Edits to a nanobody designed against an Actinomycetes ribosome-associated protein

The target was a ribosome-associated protein from Actinomycetes, or possibly one domain of it: MEVLDYEFHLFTEEGTKQDSVLYFAEPGEYRLAQVNPEHADELAPFELPVTISGQPAPTLSFEQAIERIELLGLPFLFFVDASRRRGSVLYHRYDGHYGVITPAY

The starting nanobody, numbered sequentially along its chain, was: QVQLQESGGGLVQAGGSLRLSCAASGSVSRRASMGWYRQAPGKQREFVAISLGRGSYYAGSVKGRFTISRDNAKNTVYLQMNSLEPEDTAVYYCNVQQRSGEYWGQGTQVTVSA

Predicted starting complex, target first:
Amino acid sequence: MEVLDYEFHLFTEEGTKQDSVLYFAEPGEYRLAQVNPEHADELAPFELPVTISGQPAPTLSFEQAIERIELLGLPFLFFVDASRRRGSVLYHRYDGHYGVITPAY
Amino acid sequence: QVQLQESGGGLVQAGGSLRLSCAASGSVSRRASMGWYRQAPGKQREFVAISLGRGSYYAGSVKGRFTISRDNAKNTVYLQMNSLEPEDTAVYYCNVQQRSGEYWGQGTQVTVSA
């Protein structure tokens, strides 16, 4: 029912040093997405069950990210922001606008 | 808008313990991620621990020594730091990510002396 309140966290993953997002996905597991998942064997250990995404993050402008999230009907989108070259999360704000989280460091 | 205030930092001898608190003012969803990062002098800010809705995730260097917990009724996240080492010396920052944005506290200094 309440599909508008999603669990995600953007961070730099310790083992691979990559921008990553950890998020809760159906059917009830956490998933890790990384900018470049080719180095999954270098990941730091997880204490919770996590599935590793094999999909690299697309490089997009903010406008392209909005078009993609709307086209695919996603609750949020992990992508590389073309201007900052950092992994970022585009999400639906509670007020109906879009927001983006980009690493501050 | 969410404002975060850390507390509980200080000076402690190696082997000691500290408990950090981060109180949030404003609306924080129970599904928001709340976490701790740290930055030692001359180093980049690094992830320490994240409390998610259904679990916690820790950096390898603190696993087994630090425990994150949260009290959603108080909009507060805690970091229990045990067996502290001089390498844990840093400014510790609280972080919240939710669908209104990302928020950071101003930091609290933790200094671990040999």
């Amino acid at each position: 029912m309440e599909v508008l309140d999603y669990e995600f966290h953007l961070f730099t993953e310790e083992g691979t040093k990559q921008d990553s997002v950890l998020y809760f996905a159906e059917p009830g597991e956490y998933r890790l997405a990384q900018v470049n998942p080719e180095h999954a064997d270098e990941l730091a250990p997880f204490e919770l069950p996590v599935t590793i995404s094999g999909q690299p993050a697309p490089t997009l402008s903010f406008e392209q990210a909005i078009e993609r999230i709307e086209l695919l009907g996603l609750p949020f989108l992990f992508f590389v922001d073309a201007s900052r070259r950092r992994g970022s999360v585009l999400y639906h704000r509670y007020d109906g606008h879009y927001g983006v989280i980009t690493p501050a460091y | 808008q969410v404002q975060l205030q850390e507390s509980g930092g200080g000076l402690v001898q190696a082997g000691g313990s500290l408990r950090l608190s981060c109180a949030a003012s404003g609306s924080v969803s129970r599904r928001a991620s709340m976490g701790w990062y740290r930055q030692a002098p001359g180093k980049q800010r690094e992830f320490v621990a994240i409390s998610l809705g259904r679990g916690s995730y820790y950096a390898g260097s603190v696993k087994g020594r630090f425990t994150i917990s949260r009290d959603n009724a108080k909009n507060t996240v805690y970091l229990q730091m045990n067996s502290l080492e001089p390498e844990d010396t840093a400014v510790y920052y609280c972080n919240v990510q939710q669908r209104s944005g990302e928020y950071w506290g101003q930091g609290t200094q933790v200094t671990v002396s040999a």

All structures were computed rather than measured, so every effect on binding is a prediction.

Step 1. Lysine in place of the nanobody's Arg31 (CDR1), with histidine in place of Glu102 (CDR3), was predicted to weaken binding greatly. Arg31 had rested against target Asp5 and formed a salt bridge with target Glu7, while Glu102 had contacted target Ile101. The variant could not be placed reliably, so it was unclear why it fared poorly despite keeping a positive charge at position 31. The starting design remained the incumbent.

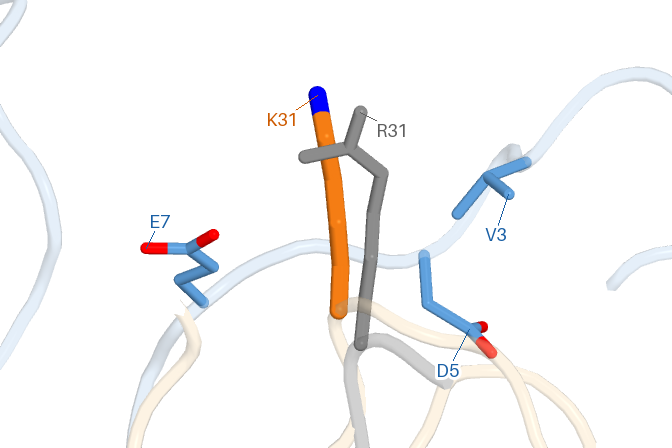
Lysine (orange) in place of Arg31 (gray), with target Val3, Asp5 and Glu7 in blue. Throughout, dashed lines are the polar contacts of just the one model drawn; some don't hold up in repeat predictions, and the text doesn't count them.

Step 2. Serine in place of Ile50 and leucine in place of Arg54, both in CDR2, were computed to be strongly unfavorable and were discarded. Ile50 had lain against target His9, and Arg54 against target Phe24 and Tyr30. No dependable complex emerged. A small, polar serine may have left the histidine ring uncovered, but the edits were not tested separately.

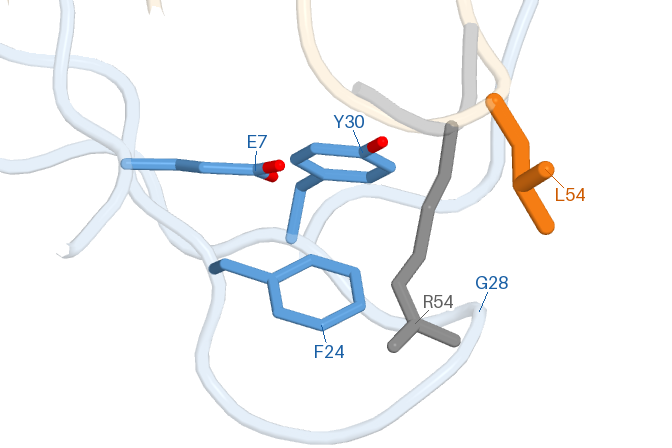
Leucine in place of Arg54, near target Phe24, Gly28 and Tyr30.

Step 3. Valine in place of Ile50 and aspartate in place of Gly55, again in CDR2, left predicted binding about the same. Valine, also branched and nonpolar, preserved the contact with target His9. Whereas glycine had only grazed target Tyr30, Asp55 hydrogen-bonded to it and reached target Leu48. However, binder Arg54 lost its packing against target Phe24 and Tyr30, possibly offsetting the gain. Neither edit was kept.

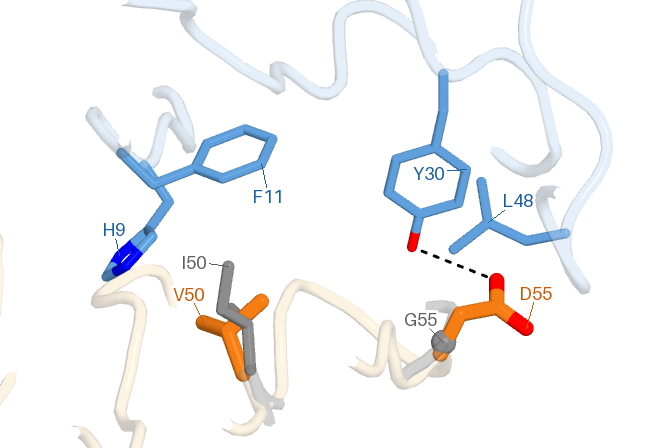
Valine in place of Ile50 and aspartate in place of Gly55, with target His9, Tyr30 and Leu48.

Step 4. In CDR2, asparagine in place of Gly53 and phenylalanine in place of Arg54 were computed to be roughly neutral. Asn53 added hydrogen bonds to target Glu7 and Tyr30, and Phe54 reproduced arginine's contacts with target Phe24 and Tyr30. In a possible trade-off, binder Arg31 lost its salt bridge to target Glu7, and binder Tyr57 parted from target Leu22. The incumbent stood.

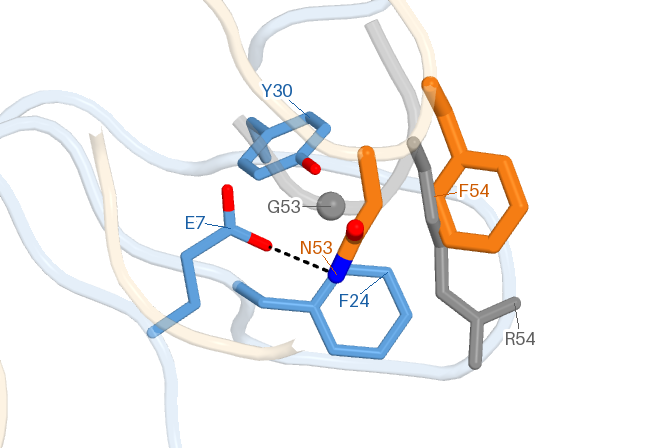
Asparagine in place of Gly53 and phenylalanine in place of Arg54, with target Glu7, Phe24 and Tyr30.

Step 5. With glutamine in place of Ser33 (CDR1) and methionine in place of Ser100 (CDR3), the nanobody was much less likely to bind, by the model. Ser33 had hydrogen-bonded to target His9 and the backbone of target Phe8, whereas Ser100 had made only marginal contact. The variant had no reliable binding mode and was dropped. Glutamine may have been too long for serine's place beside the target strand.

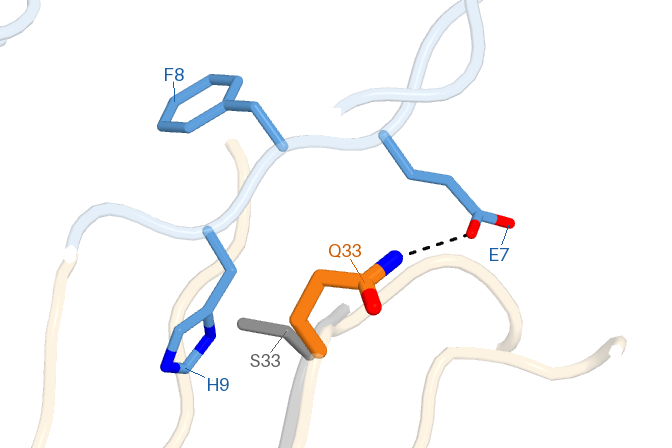
Glutamine in place of Ser33, beside target Glu7, Phe8 and His9.

Step 6. Tyrosine in place of Arg31 (CDR1) and phenylalanine in place of Tyr57 (CDR2) were predicted to strengthen binding, and both were carried forward. Tyr31 stayed against target Asp5 and Glu7 without the salt bridge. Phe57 retained target Leu22 and Phe46, exchanging Phe11 and Leu48 for Tyr30 and Val50. Removing the hydroxyl may have suited this nonpolar patch. The contacts did not fully explain the gain, since binder Ser33 and Arg99 lost hydrogen bonds to the target backbone.

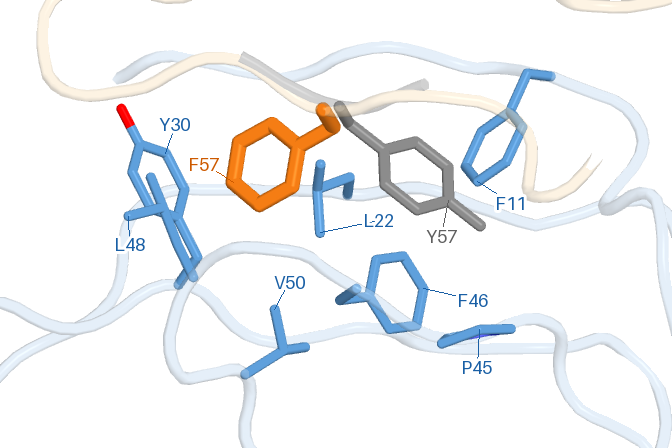
Phenylalanine in place of Tyr57, among target Phe11, Leu22, Tyr30, Phe46 and Val50.

Step 7. Isoleucine in place of Leu52 (CDR2) and leucine in place of Gln97 (CDR3) were expected to reduce affinity sharply and were not kept. Leu52 had sat against target Leu22 and Tyr30. Gln97 had hydrogen-bonded to the backbone of target Leu10, which a leucine side chain cannot do. That loss was a plausible cause, although the modeled complex was too uncertain to confirm it.

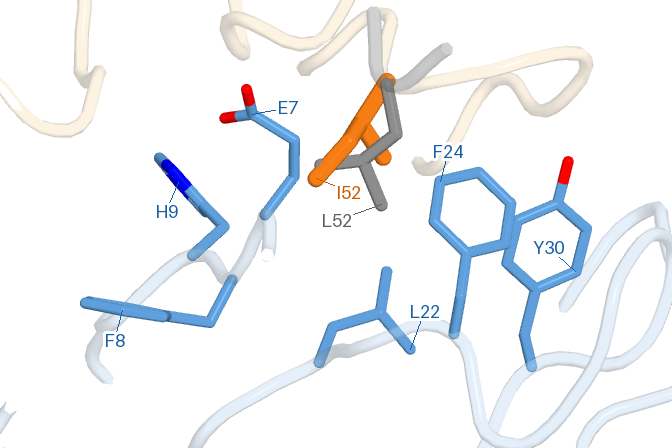
Isoleucine in place of Leu52, near target Glu7, Leu22 and Tyr30.

Step 8. A variant with glutamate in place of Tyr31 (CDR1) and valine in place of Ser100 (CDR3) was predicted to bind far more weakly. In the incumbent, Tyr31 lay on target Asp5 and Glu7, and Ser100 on target Tyr94. The variant found no convincing orientation and was set aside. Glutamate may have been repelled by its acidic neighbors, though charge alone could not account for all the results at position 31.

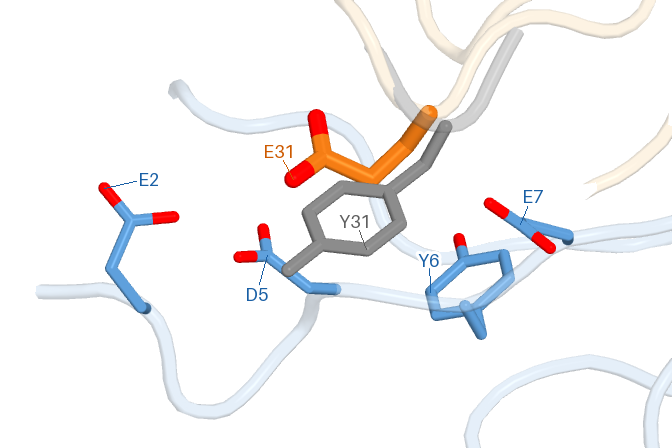
Glutamate in place of Tyr31, near target Asp5, Tyr6 and Glu7.

Step 9. Lysine in place of Ser29 (CDR1) and arginine in place of Gly53 (CDR2) were computed to be favorable and entered the incumbent. Lys29 leaned on target Tyr94, to which serine had been hydrogen-bonded. Arg53 kept glycine's backbone hydrogen bond to target Glu7, packed against that residue and also bonded to target Tyr30. Elsewhere, binder Ser33 regained its bond to target Phe8, binder Tyr31 shifted from target Glu7 to Tyr6, and binder Arg54 lost a salt bridge to target Glu7. Added positive charge may have suited this acidic target, although neither new residue formed a salt bridge.

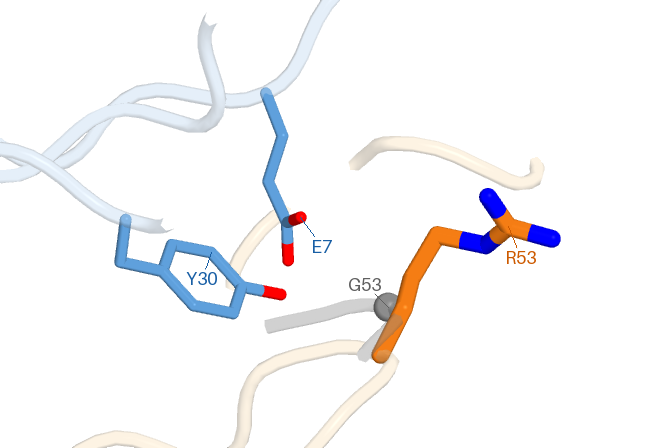
Arginine in place of Gly53, with target Glu7 and Tyr30.

Step 10. Phenylalanine in place of Ser100 and tyrosine in place of Gly101, adjacent in CDR3, were predicted to weaken binding severely and were rejected. Ser100 had only brushed target Tyr91, Arg93 and Tyr94, while the Gly101 backbone had hydrogen-bonded to target Tyr91. No trustworthy complex was obtained. The rings may have crowded the loop, or it may have needed glycine's flexibility.

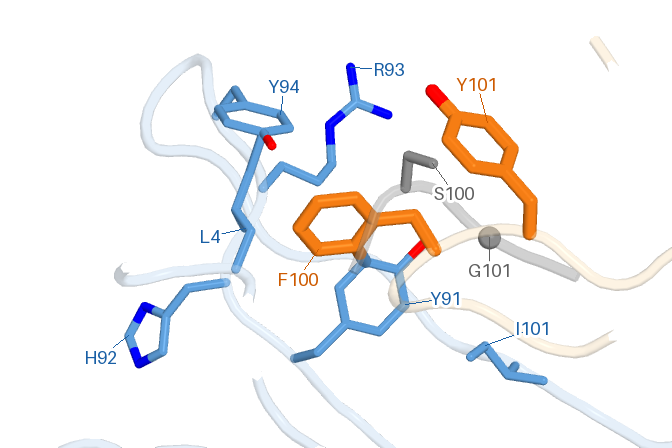
Phenylalanine in place of Ser100 and tyrosine in place of Gly101, near target Tyr91, Tyr94 and Ile101.

Step 11. Arginine in place of Ser33 (CDR1) and asparagine in place of Tyr58 (CDR2) made binding far less likely, by the model. The variant could not be positioned with confidence, and the incumbent stayed. Tyr58 had scarcely reached target Glu47, whereas Ser33 had bonded to target Phe8 and His9. As in step 5, excess bulk at position 33 was the likelier cause.

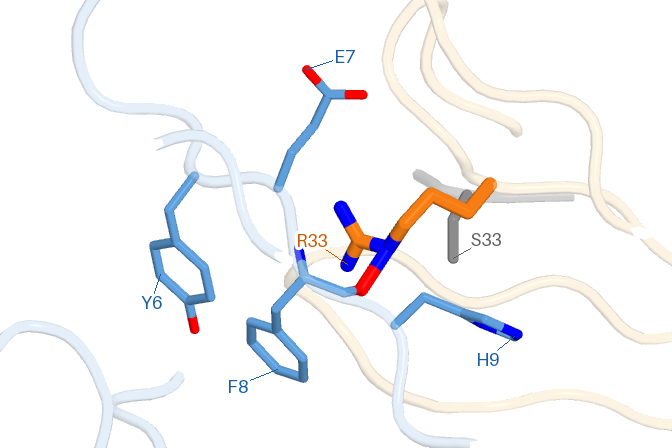
Arginine in place of Ser33, beside target Glu7, Phe8 and His9.

Step 12. Leucine in place of Arg54 (CDR2) and phenylalanine in place of Arg99 (CDR3) were expected to enhance affinity, and both were retained. Arg99 had formed a salt bridge with target Asp5 and a network of hydrogen bonds. Phe99 gave these up and nestled among target Leu4, Tyr6, Phe8, Phe76 and Tyr91, a largely aromatic pocket that plausibly preferred a nonpolar ring. Leu54 kept arginine's contacts and added target Gly28 and Glu29. Its acceptance here suggested that serine at position 50 had been the greater liability in step 2.

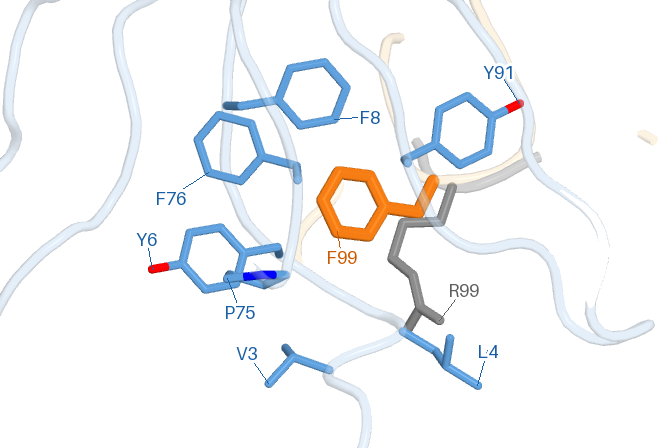
Phenylalanine in place of Arg99, among target Leu4, Tyr6, Phe8, Phe76 and Tyr91.

Step 13. With leucine in place of Ala59 (CDR2) and serine in place of Glu102 (CDR3), the nanobody was predicted to bind more tightly and became the incumbent. The longer Leu59 packed against target Glu14, which alanine had hardly reached. Ser102 largely gave up glutamate's contact with target Ile101. The gain could have come from the new packing, from carrying less negative charge toward an acidic target, or from both.

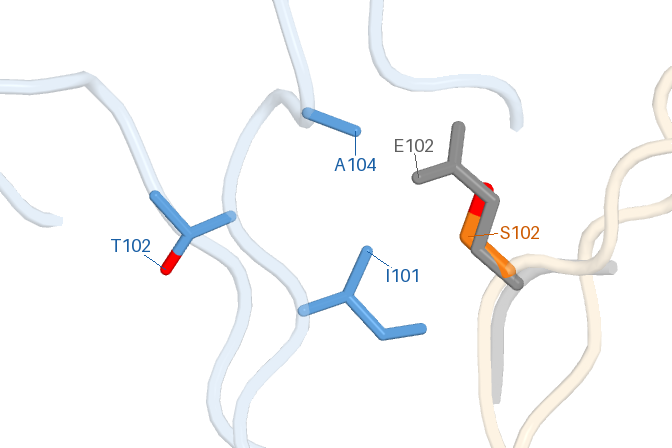
Serine in place of Glu102, near target Ile101, Thr102 and Ala104.

Step 14. Lysine in place of Arg53 (CDR2) and serine in place of Gly101 (CDR3) were computed to be highly unfavorable and were not adopted. Arg53 had engaged target Glu7 and Tyr30, while Gly101 had only skimmed target Tyr91 and Ile101. The variant had no dependable placement, and these contacts did not explain so large an effect from modest edits. A loop conformation requiring glycine was one possibility.

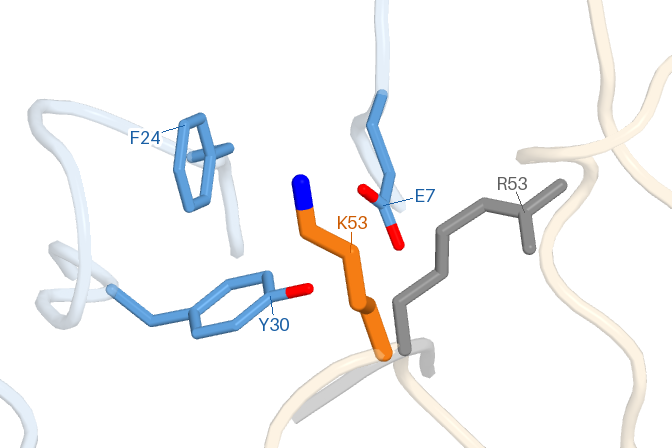
Lysine in place of Arg53, with target Glu7, Phe24 and Tyr30.

Step 15. In CDR3, valine in place of Gln97 and isoleucine in place of Gly101 were expected to reduce affinity greatly. No reliable complex formed in the model, and both edits were dropped. Valine could not supply glutamine's hydrogen bonds to target His9 and the Leu10 backbone, and isoleucine would restrict the loop far more than glycine. Either change might have been responsible.

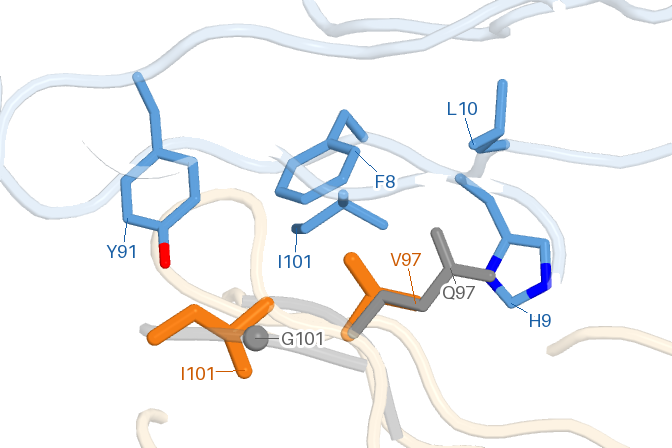
Valine in place of Gln97 and isoleucine in place of Gly101, superimposed on the earlier design's pose near target His9, Leu10 and Tyr91.

Step 16. Tyrosine in place of both Arg53 (CDR2) and Gln97 (CDR3) was predicted to weaken binding drastically, leaving the incumbent unchanged. Arg53 had lain along target Glu7, and Gln97 along target Phe8, His9 and Leu10. The variant's position was uncertain. Although tyrosine can form hydrogen bonds, its rigid ring may have been unable to mimic glutamine's slender amide against the strand.

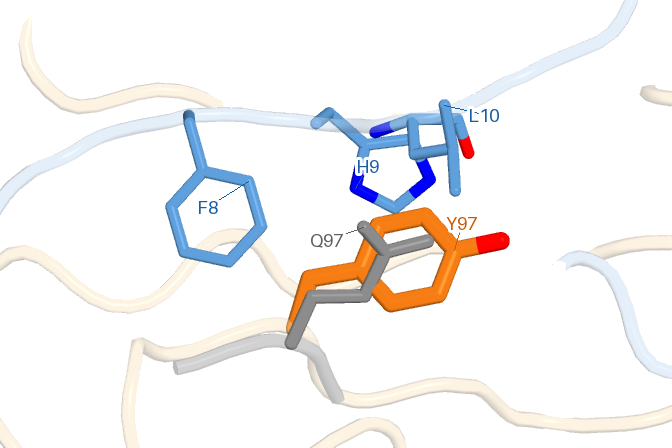
Tyrosine in place of Gln97, superimposed on the earlier design's pose beside target Phe8, His9 and Leu10.

Step 17. Proline in place of Ile50 (CDR2) and lysine in place of Ser100 (CDR3) gave a variant predicted to bind much more weakly, and it was discarded. Lys100 packed against and hydrogen-bonded to target Tyr94, replacing serine's backbone bond to target Tyr91. Pro50 lost contact with target His9, and binder Arg30 and Ser33 lost their bonds to target Asp5 and Phe8, respectively. Proline may have distorted its strand, outweighing gains that included a salt bridge from binder Arg53 to target Glu7.

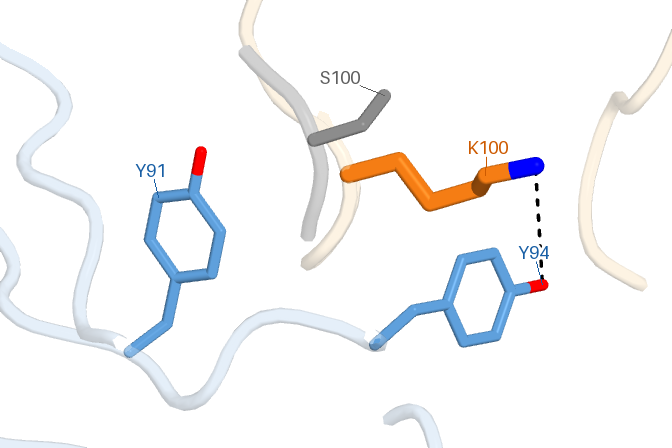
Lysine in place of Ser100, with target Tyr91 and Tyr94.

Step 18. Leucine in place of Phe57 and glutamate in place of Tyr58, both in CDR2, left expected affinity essentially unchanged and were not kept. Phe57 had by then settled against target Phe11, Leu22, Phe46 and Leu48, of which leucine retained only Phe11 and Phe46. Glu58 brought a like charge close to target Glu47, which tyrosine had only grazed. Binder Ile50 gained contact with target Phe11, but the contacts did not clearly explain the tolerance.

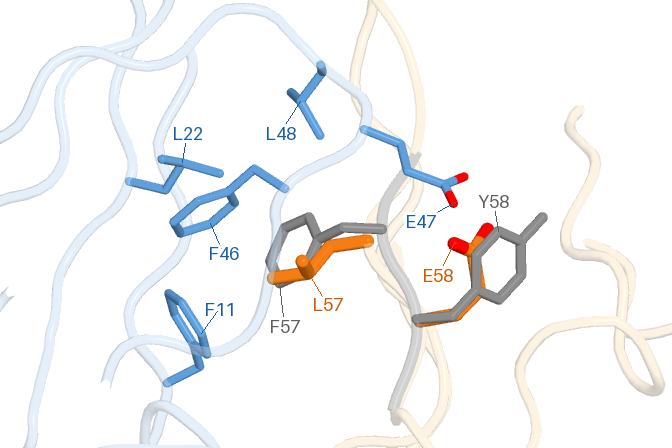
Leucine in place of Phe57 and glutamate in place of Tyr58, near target Phe11, Phe46 and Glu47.

The best design overall came from step 13 and was predicted to bind far more tightly than the starting nanobody, with a confidently modeled interface. Its new residues were Lys29, Tyr31, Arg53, Leu54, Phe57, Leu59, Phe99 and Ser102.

Final sequence: QVQLQESGGGLVQAGGSLRLSCAASGSVKRYASMGWYRQAPGKQREFVAISLRLGSFYLGSVKGRFTISRDNAKNTVYLQMNSLEPEDTAVYYCNVQQFSGSYWGQGTQVTVSA

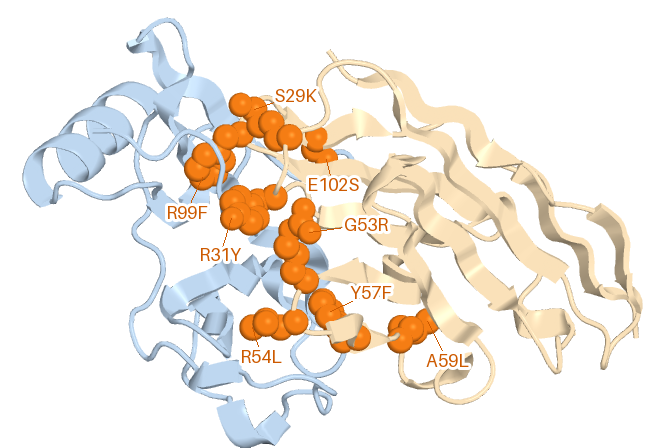
The final complex, with the target in pale blue, the nanobody in pale orange and the altered side chains as orange spheres.

The predictions favored a binder that hydrogen-bonded to the target strand from Phe8 to Leu10 and packed against the surfaces around it. Because edits came in pairs, preferences at single positions remained inferences. The strand was best served by the binder's small, polar Ser33, the amide of Gln97 and a branched, nonpolar residue at 50, supported by framework Tyr37. Binder Phe99 filled the aromatic pocket, while binder Leu52, Leu54 and a nonpolar residue at 57 covered the surface around target Leu22, Tyr30 and Phe46. Near target Asp5 and Glu7, the favored binder residues were Lys29, Tyr31 and Arg53, which contributed packing and hydrogen bonds.

The predictions disfavored variants with long side chains at binder position 33, serine or proline at 50, lysine or glutamate at 31, larger residues at 100, or any tested replacement of Gln97 or Gly101.